# Designing a nanobody against a ParE-like toxin domain-containing protein

Target sequence: MKSRGVSGFWKCYWALPNNVRDAARAAYKKFRQNPAHPSLQLERLRSDPRFWSVRVTRDYRAVAQRFEGDVWIWIWIGSHKDFDREFPV

Starting nanobody, numbered sequentially along the chain: EVQLLESGGGEVQPGGSLRLSCAASGFTLKDHVISWYRQAPGKQREWVSVIIDDGDTYYAESVKGRFTISRDNAKNTLYLQMSSLRAEDTAVYYCAKFFYEYGDFGFYWGQGTLVTVKP

Folding the sequences together gives this model.
Amino acid sequence: MKSRGVSGFWKCYWALPNNVRDAARAAYKKFRQNPAHPSLQLERLRSDPRFWSVRVTRDYRAVAQRFEGDVWIWIWIGSHKDFDREFPV
Amino acid sequence: EVQLLESGGGEVQPGGSLRLSCAASGFTLKDHVISWYRQAPGKQREWVSVIIDDGDTYYAESVKGRFTISRDNAKNTLYLQMSSLRAEDTAVYYCAKFFYEYGDFGFYWGQGTLVTVKP
Repeated sequence: MKSRGVSGFWKCYWALPNNVRDAARAAYKKFRQNPAHPSLQLERLRSDPRFWSVRVTRDYRAVAQRFEGDVWIWIWIGSHKDFDREFPV
Repeated sequence: EVQLLESGGGEVQPGGSLRLSCAASGFTLKDHVISWYRQAPGKQREWVSVIIDDGDTYYAESVKGRFTISRDNAKNTLYLQMSSLRAEDTAVYYCAKFFYEYGDFGFYWGQGTLVTVKP
């Protein structure tokens, strides 16, 4: 697995509350071991199937573009309300 | 206005080389995620390579070791150096800029440049 956050993702990340950043690191640990871990709720975006989302907490999600060869480029992290607005189904 | 303009396509023999260019305008190339895609006749557009804003590069398995993505920040131009070309590399090649603006995301696409590898 190759997994990288782009600068836009890190800007979103550092704007998060401290406890959400802690949860993001924990979710990433699970993701590296098993992207299909049930708590991650890995879902393909309906608007563009090249993108996937994972649950960070009840109220926060992260989005990546997935390429073949198990490459994940993280582009966004934010609240679930912002997710519904930014990535509508 | 964001624009991407591909060039450098043409006819080449199997085993040959070509360098594709993608001239970018309306943004600074080095700060963005830029990809190459290709579409063979009657096929779906497929991903070829990507360069991300820190300069890391990734390749589709079918081109790994034969193609090299790079950028020239002074010319604001993306390149795809293609080597050891095969008949299955025949396609229209597109560069694509991923964008994310608050409330919107997607891709800007170039017009494409045709690469033909003669059998």

All structures and effects on binding described here were predicted by computation, not measured.

## Variant 1: V50A, I52R, D56N

In the binder's CDR2, Val50 rested against the target's Phe67, Ile52 lay across its Arg4, Val6 and Ile73, and Asp56 formed a salt bridge with its Arg4. The predicted affinity of this variant, set against the starting design, came out far behind.

No reliable pose emerged. Placing arginine beside the target's Arg4 while removing a compensating negative charge was plausibly costly.

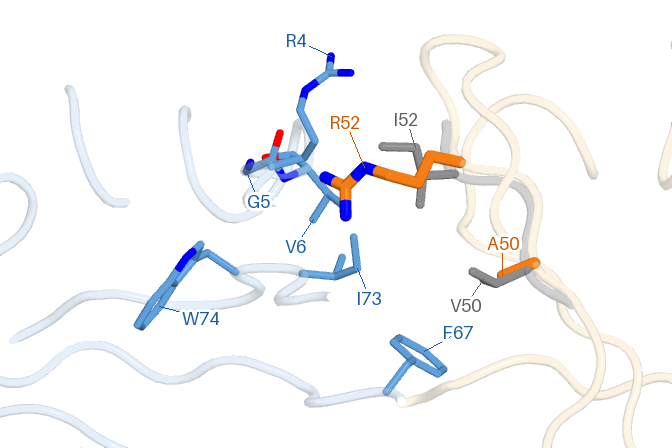
I52R and V50A overlaid on the earlier pose near target Arg4, Val6, Phe67 and Ile73, with old side chains gray, new ones orange and target residues blue. In every panel, a dashed line is a polar contact in that particular model; the discussion ignores those that don't recur across predictions.

## Variant 2: V50M, D56M, Y102H

Methionines replaced Val50 and Asp56, the partners of target Phe67 and Arg4. Histidine replaced CDR3's Tyr102, which touched target Arg85 and Glu86 and hydrogen-bonded to the former. Modeling suggested that the binder lost affinity relative to the starting design, still the running best.

The pose was uncertain, though methionine could not have preserved the salt bridge.

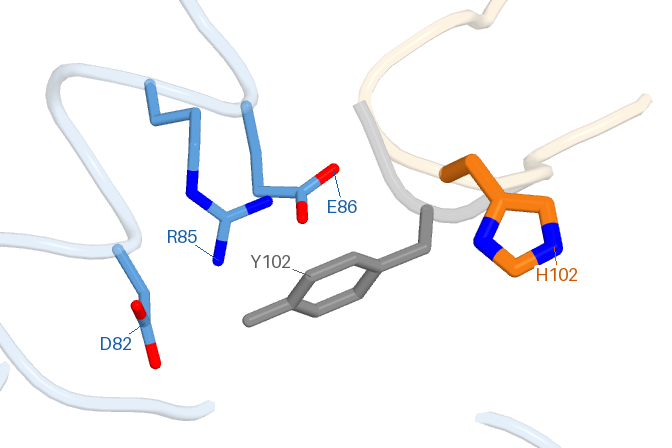
Y102H near target Asp82, Arg85 and Glu86.

## Variant 3: Y100V, E101G, F107Y

In CDR3, Tyr100 lay against target Trp76, Glu86 and Phe87, hydrogen-bonding to the first two. Glu101 grazed target Glu86, and Phe107 leaned on target Arg50 and Phe51. With these substitutions introduced, predicted affinity rose sharply, and all three were carried forward.

Val100 kept only the Phe87 contact, but Gly101 and Tyr102 gained backbone hydrogen bonds to Glu86, the latter in place of its packing there. Tyr107 kept the ring's contacts and added a hydrogen bond to target Gln65. Shedding bulk and a negative charge may have let the loop settle around Glu86, although no single substitution could be credited.

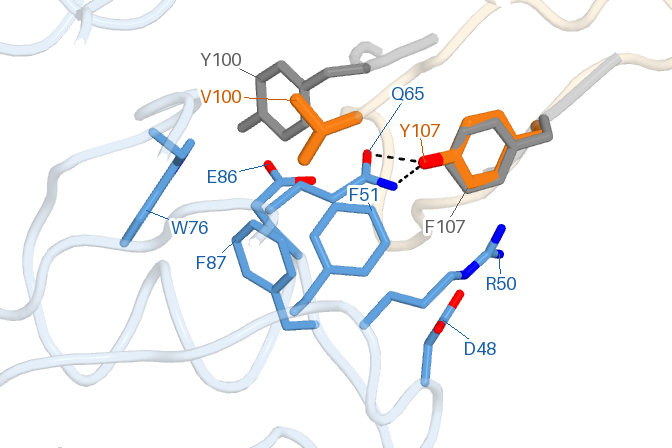
F107Y and Y100V among target Arg50, Phe51, Gln65, Trp76, Glu86 and Phe87.

## Variant 4: D53G, D104E

CDR2's Asp53 touched target Val6 and Ser7, hydrogen-bonding to the serine's backbone and side chain. CDR3's Asp104 merely brushed target Arg85, Glu86 and Pro88. Computed affinity decreased greatly relative to the running best.

Gly53 made no lasting contact and Glu104 remained peripheral, while Tyr107 gained packing against target Gln65. The lost Ser7 bonds were the likeliest cause, since a carboxylate is well suited to accepting bonds from both a hydroxyl and a backbone amide.

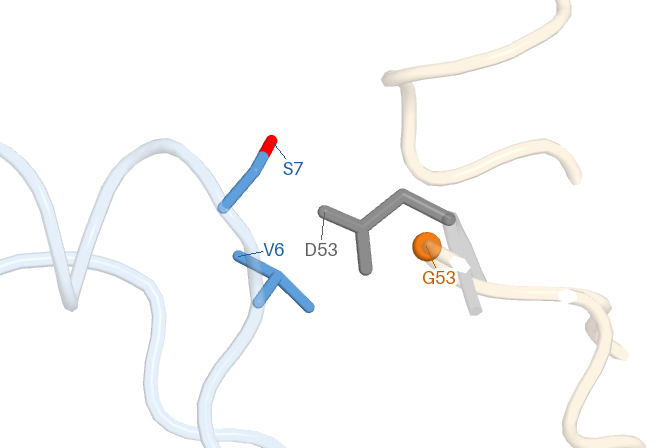
D53G beside target Val6 and Ser7.

## Variant 5: F98L, V100I, G101D

In CDR3, Phe98 sat against target Phe51 and Ile75, Val100 met target Phe87, and Gly101 bonded through its backbone to target Glu86. The variant was predicted to bind much more loosely than the running best.

Leu98 kept both partners, Ile100 shifted to Ile75 and Glu86, and Asp101 retained the backbone bond, but Tyr102 lost its own. Returning an acid to the neighborhood of Glu86 may have unsettled the loop.

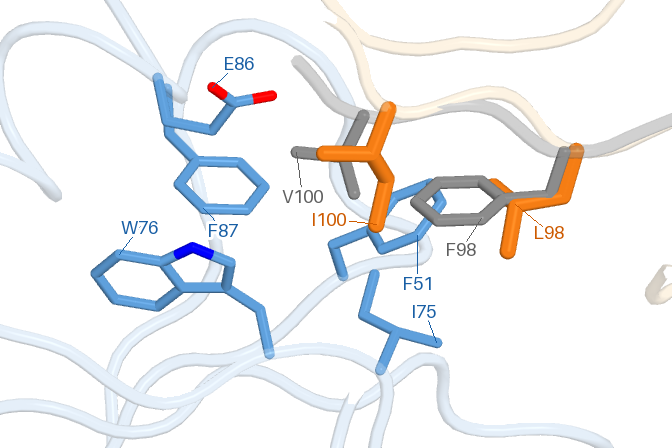
V100I and F98L near target Phe51, Ile75, Glu86 and Phe87.

## Variant 6: V33L, I52Y, Y107H

CDR1's Val33 touched target Val6, and Ile52 covered target Arg4, Val6 and Ile73. Tyr107 engaged target Arg50, Phe51 and Gln65. The prediction was greatly reduced binding.

The binder could not be placed with confidence, so contacts offered no explanation. Tyrosine may have been too bulky for position 52.

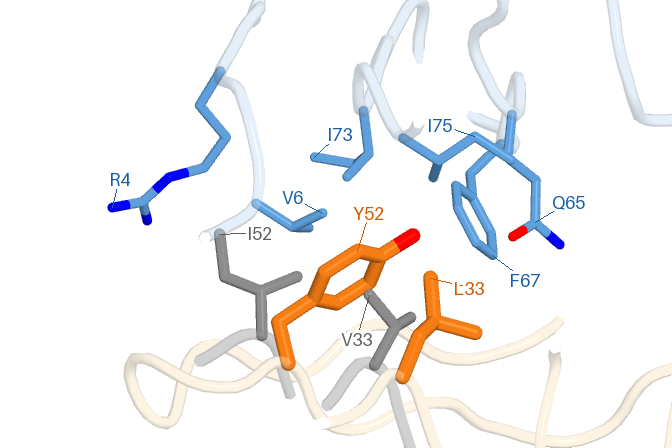
I52Y and V33L near target Arg4, Val6, Phe67 and Ile73.

## Variant 7: V33I, I34M

In CDR1, Val33 rested on target Val6, whereas Ile34 had no consistent contact with the target. The modeled affinity of this variant came out ahead of the running best, and both substitutions were carried forward.

Ile33 still touched Val6, and Met34 stayed out of the interface. Isoleucine keeps valine's branching and adds a carbon, so it may have filled this hydrophobic contact better. An indirect effect of Met34 was also possible, and the unchanged partners left the question open.

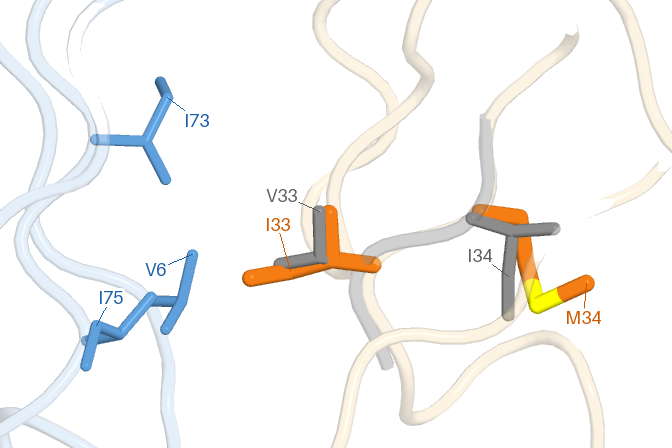
V33I and I34M with target Val6, Ile73 and Ile75.

## Variant 8: D53K, G101S

Asp53 touched target Val6 and hydrogen-bonded to target Ser7, while Gly101 only skimmed target Glu86 in the updated running best. Modeling suggested that, upon these substitutions, the binder lost much of its affinity.

No dependable pose was found. Lysine's side chain cannot accept hydrogen bonds as aspartate's does, which could explain the loss, though serine may also have restricted CDR3.

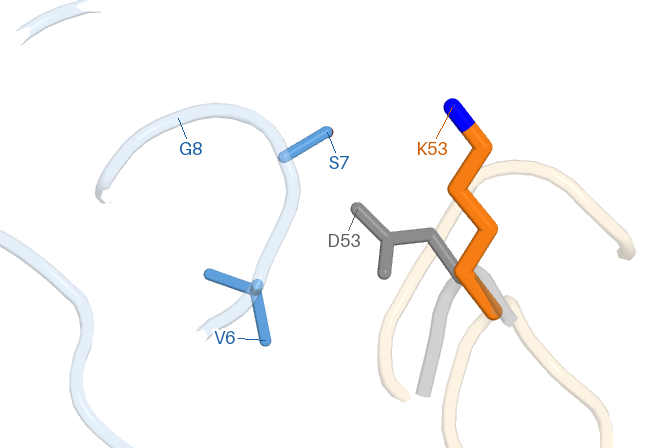
D53K beside target Val6, Ser7 and Gly8.

## Variant 9: I52L, F98L, Y102N

Ile52 spanned target Arg4, Val6 and Ile73, Phe98 met target Phe51 and Ile75, and Tyr102 made a backbone hydrogen bond to target Glu86. With the substitutions introduced, predicted affinity fell steeply.

Leu52 no longer reached Arg4, and neighboring Asp53 lost its packing against Val6. Leu98 kept its partners, but Asn102 only grazed Glu86. Small changes of shape appeared to have loosened both CDR2 and CDR3.

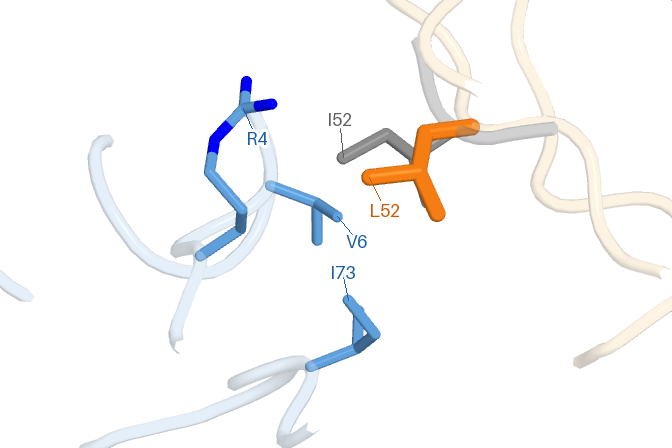
I52L against target Arg4, Val6 and Ile73.

## Variant 10: Y58F, D104R, F105P

CDR2's Tyr58 lay on target Lys2, Val71 and Ile73. Asp104 brushed target Arg85, Glu86 and Pro88, and Phe105 nestled among target Leu45, Asp48, Phe51 and Phe87. Computed affinity decreased sharply relative to the running best.

Phe58 added a contact with target Arg4, and Arg104 bonded backbone to backbone with Glu86. However, Pro105 lost Leu45 and Asp48, Tyr102 and Gly103 lost their bonds to Glu86, and Tyr107 left Phe51. The small, rigid proline probably helped to distort CDR3.

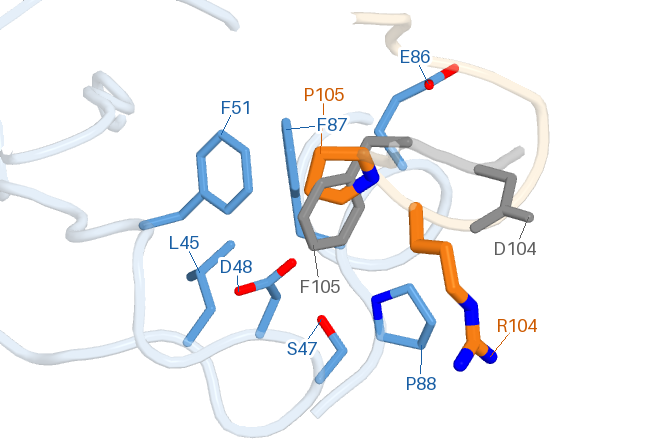
F105P and D104R among target Leu45, Asp48, Phe51, Glu86 and Phe87.

## Variant 11: Y58F, G103Y

Tyr58 contacted target Lys2, Val71 and Ile73, and CDR3's Gly103 hydrogen-bonded through its backbone to target Glu86. Binding was predicted to be far looser than for the running best.

Phe58 again added target Arg4. Tyr103 and Tyr102 both leaned on target Arg85, and neither bonded to Glu86. Glycine permits backbone angles that other residues disfavor, and the loop may have depended on that freedom.

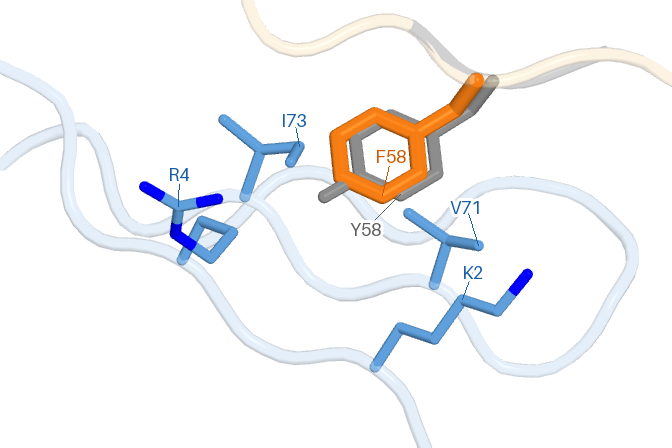
Y58F against target Lys2, Arg4, Val71 and Ile73.

## Variant 12: F98Y, F105L, Y107L

These three CDR3 rings all touched the target's Phe51. Phe98 also met its Ile75, Phe105 its Leu45, Asp48 and Phe87, and Tyr107 its Arg50 and Gln65. The prediction was a large reduction in binding.

Tyr98 traded Ile75 for packing and a hydrogen bond with Gln65, Leu105 lost Asp48, and Leu107 kept only Arg50. The bonds from Tyr102 and Gly103 to target Glu86 disappeared, as did one from framework Tyr37 to Arg50. The aromatic cluster had likely been supporting the whole loop.

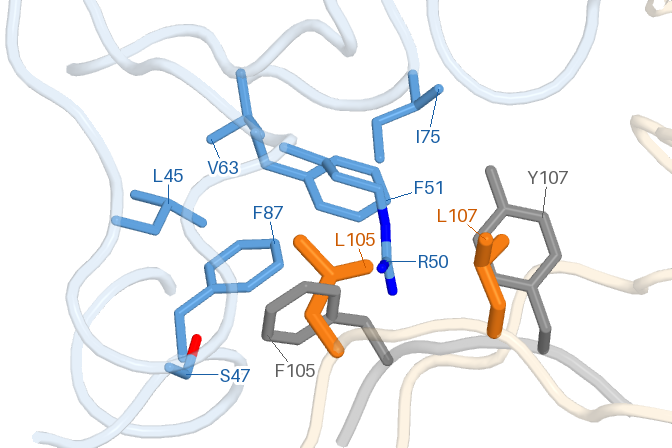
F105L and Y107L near target Leu45, Arg50, Phe51 and Phe87.

## Variant 13: I52E, D53N

Ile52 covered target Arg4, Val6 and Ile73, next to the hydrogen bonds between Asp53 and target Ser7. The predicted affinity of this variant, set against the running best, came out far behind.

The pose was unreliable. Although glutamate could in principle pair with Arg4, its charge probably suited the hydrophobic Val6 and Ile73 poorly. Neutral asparagine may also have weakened the Ser7 bonds.

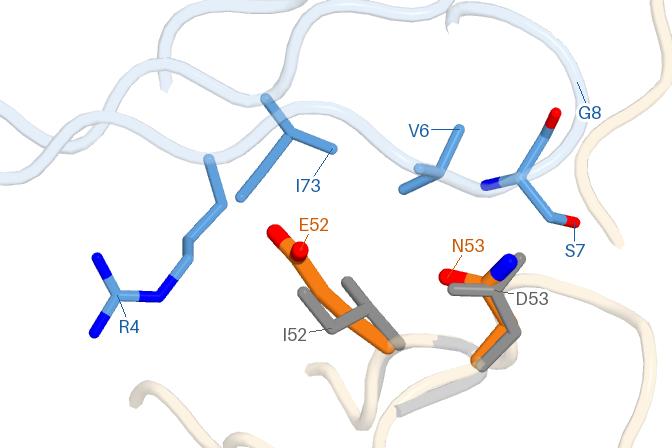
I52E and D53N overlaid on the earlier pose near target Arg4, Val6, Ser7 and Ile73.

## Variant 14: V100F, G103Y

Val100 touched target Phe87, and the backbone of Gly103 bonded to target Glu86. Modeling suggested that, with rings at both positions, the binder lost a great deal of affinity.

Phe100 reached target Trp76, Glu86 and Phe87, but Tyr103 only skimmed target Pro88. Positions 102 and 103 lost their bonds to Glu86, and Tyr107 lost target Phe51. The added bulk seemed to have displaced the loop.

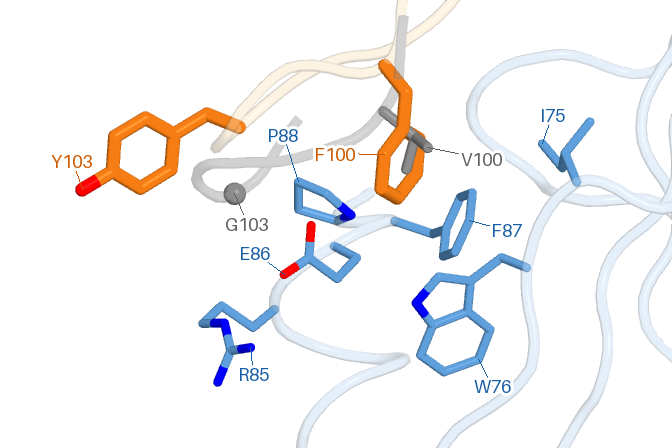
V100F and G103Y near target Trp76, Glu86, Phe87 and Pro88.

## Variant 15: D53M, F105V

Asp53 engaged target Val6 and Ser7, and Phe105 sat among target Leu45, Asp48, Phe51 and Phe87. With both replaced, predicted affinity fell sharply.

No convincing placement was obtained. Methionine lacks the carboxylate and valine the ring's reach, so two separate anchors were probably weakened together.

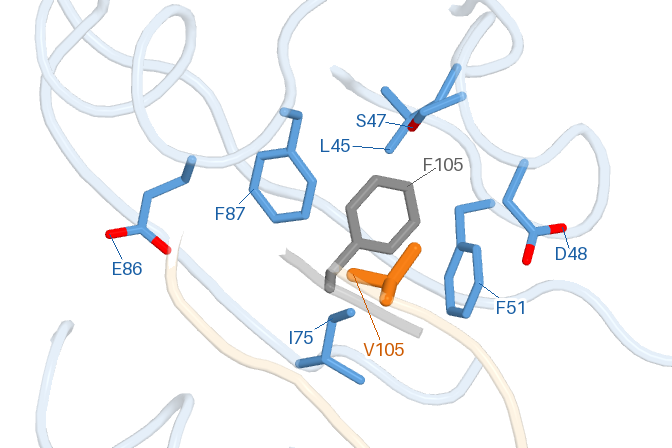
F105V among target Leu45, Asp48, Phe51 and Phe87.

## Variant 16: V50R, D53Q, F105W

Val50 rested on target Phe67, Asp53 bonded to target Ser7, and Phe105 occupied the patch around target Phe51 and Phe87. Computed affinity decreased greatly relative to the running best.

Without a trustworthy pose, the cause remained unresolved. A charge against Phe67, altered bonding to Ser7 and an oversized ring at position 105 were all candidates.

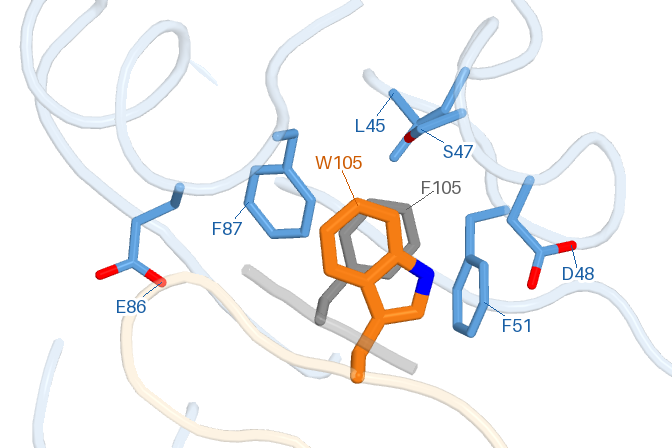
F105W among target Leu45, Asp48, Phe51 and Phe87.

## The final design: V33I, I34M, Y100V, E101G, F107Y

Variant 7, which included the substitutions of variant 3, was the overall best. It had a confidently modeled interface and was predicted to bind far better than the starting design.

Final sequence: EVQLLESGGGEVQPGGSLRLSCAASGFTLKDHIMSWYRQAPGKQREWVSVIIDDGDTYYAESVKGRFTISRDNAKNTLYLQMSSLRAEDTAVYYCAKFFVGYGDFGYYWGQGTLVTVKP

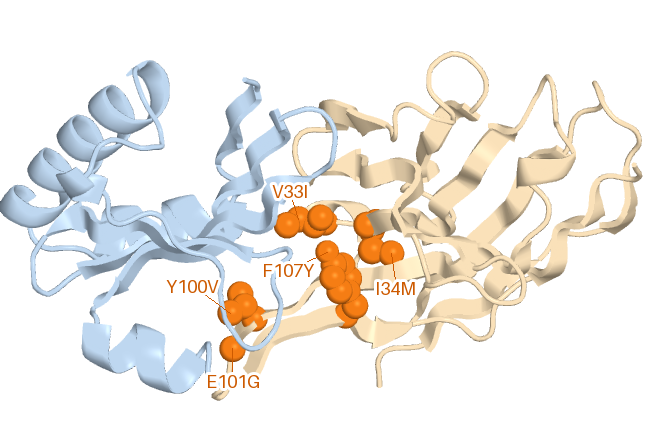
The whole final complex, with the target pale blue, the binder pale orange and the side chains that differ from the start as orange spheres.

## What the predictions favored

Because substitutions always came in groups, preferences at single positions remained inferences. Around the target's Val6, Phe67 and Ile73, the predictions favored branched hydrophobic residues on the binder: Ile33, Val50 and Ile52. Asp53 supplied hydrogen bonds to target Ser7, Asp56 a salt bridge to target Arg4, and Tyr58 a ring over target Val71 and Ile73. Framework Tyr37, Trp47 and Glu61 also made contacts but were never varied.

In CDR3, the predictions favored aromatic Phe98, Phe105 and Tyr107 around target Phe51, with Tyr107 also bonding to target Gln65. They favored a compact Val100 and glycines at 101 and 103, in a loop that presented the backbone of Tyr102 and Gly103 to target Glu86.

The changes to avoid, by these predictions, were charge or altered shape at positions 50 and 52, removal of Asp53, replacement of the rings around target Phe51, and added bulk at 100, 101 or 103. New contacts elsewhere never rescued a variant that had lost Tyr102's backbone bond to the target's Glu86.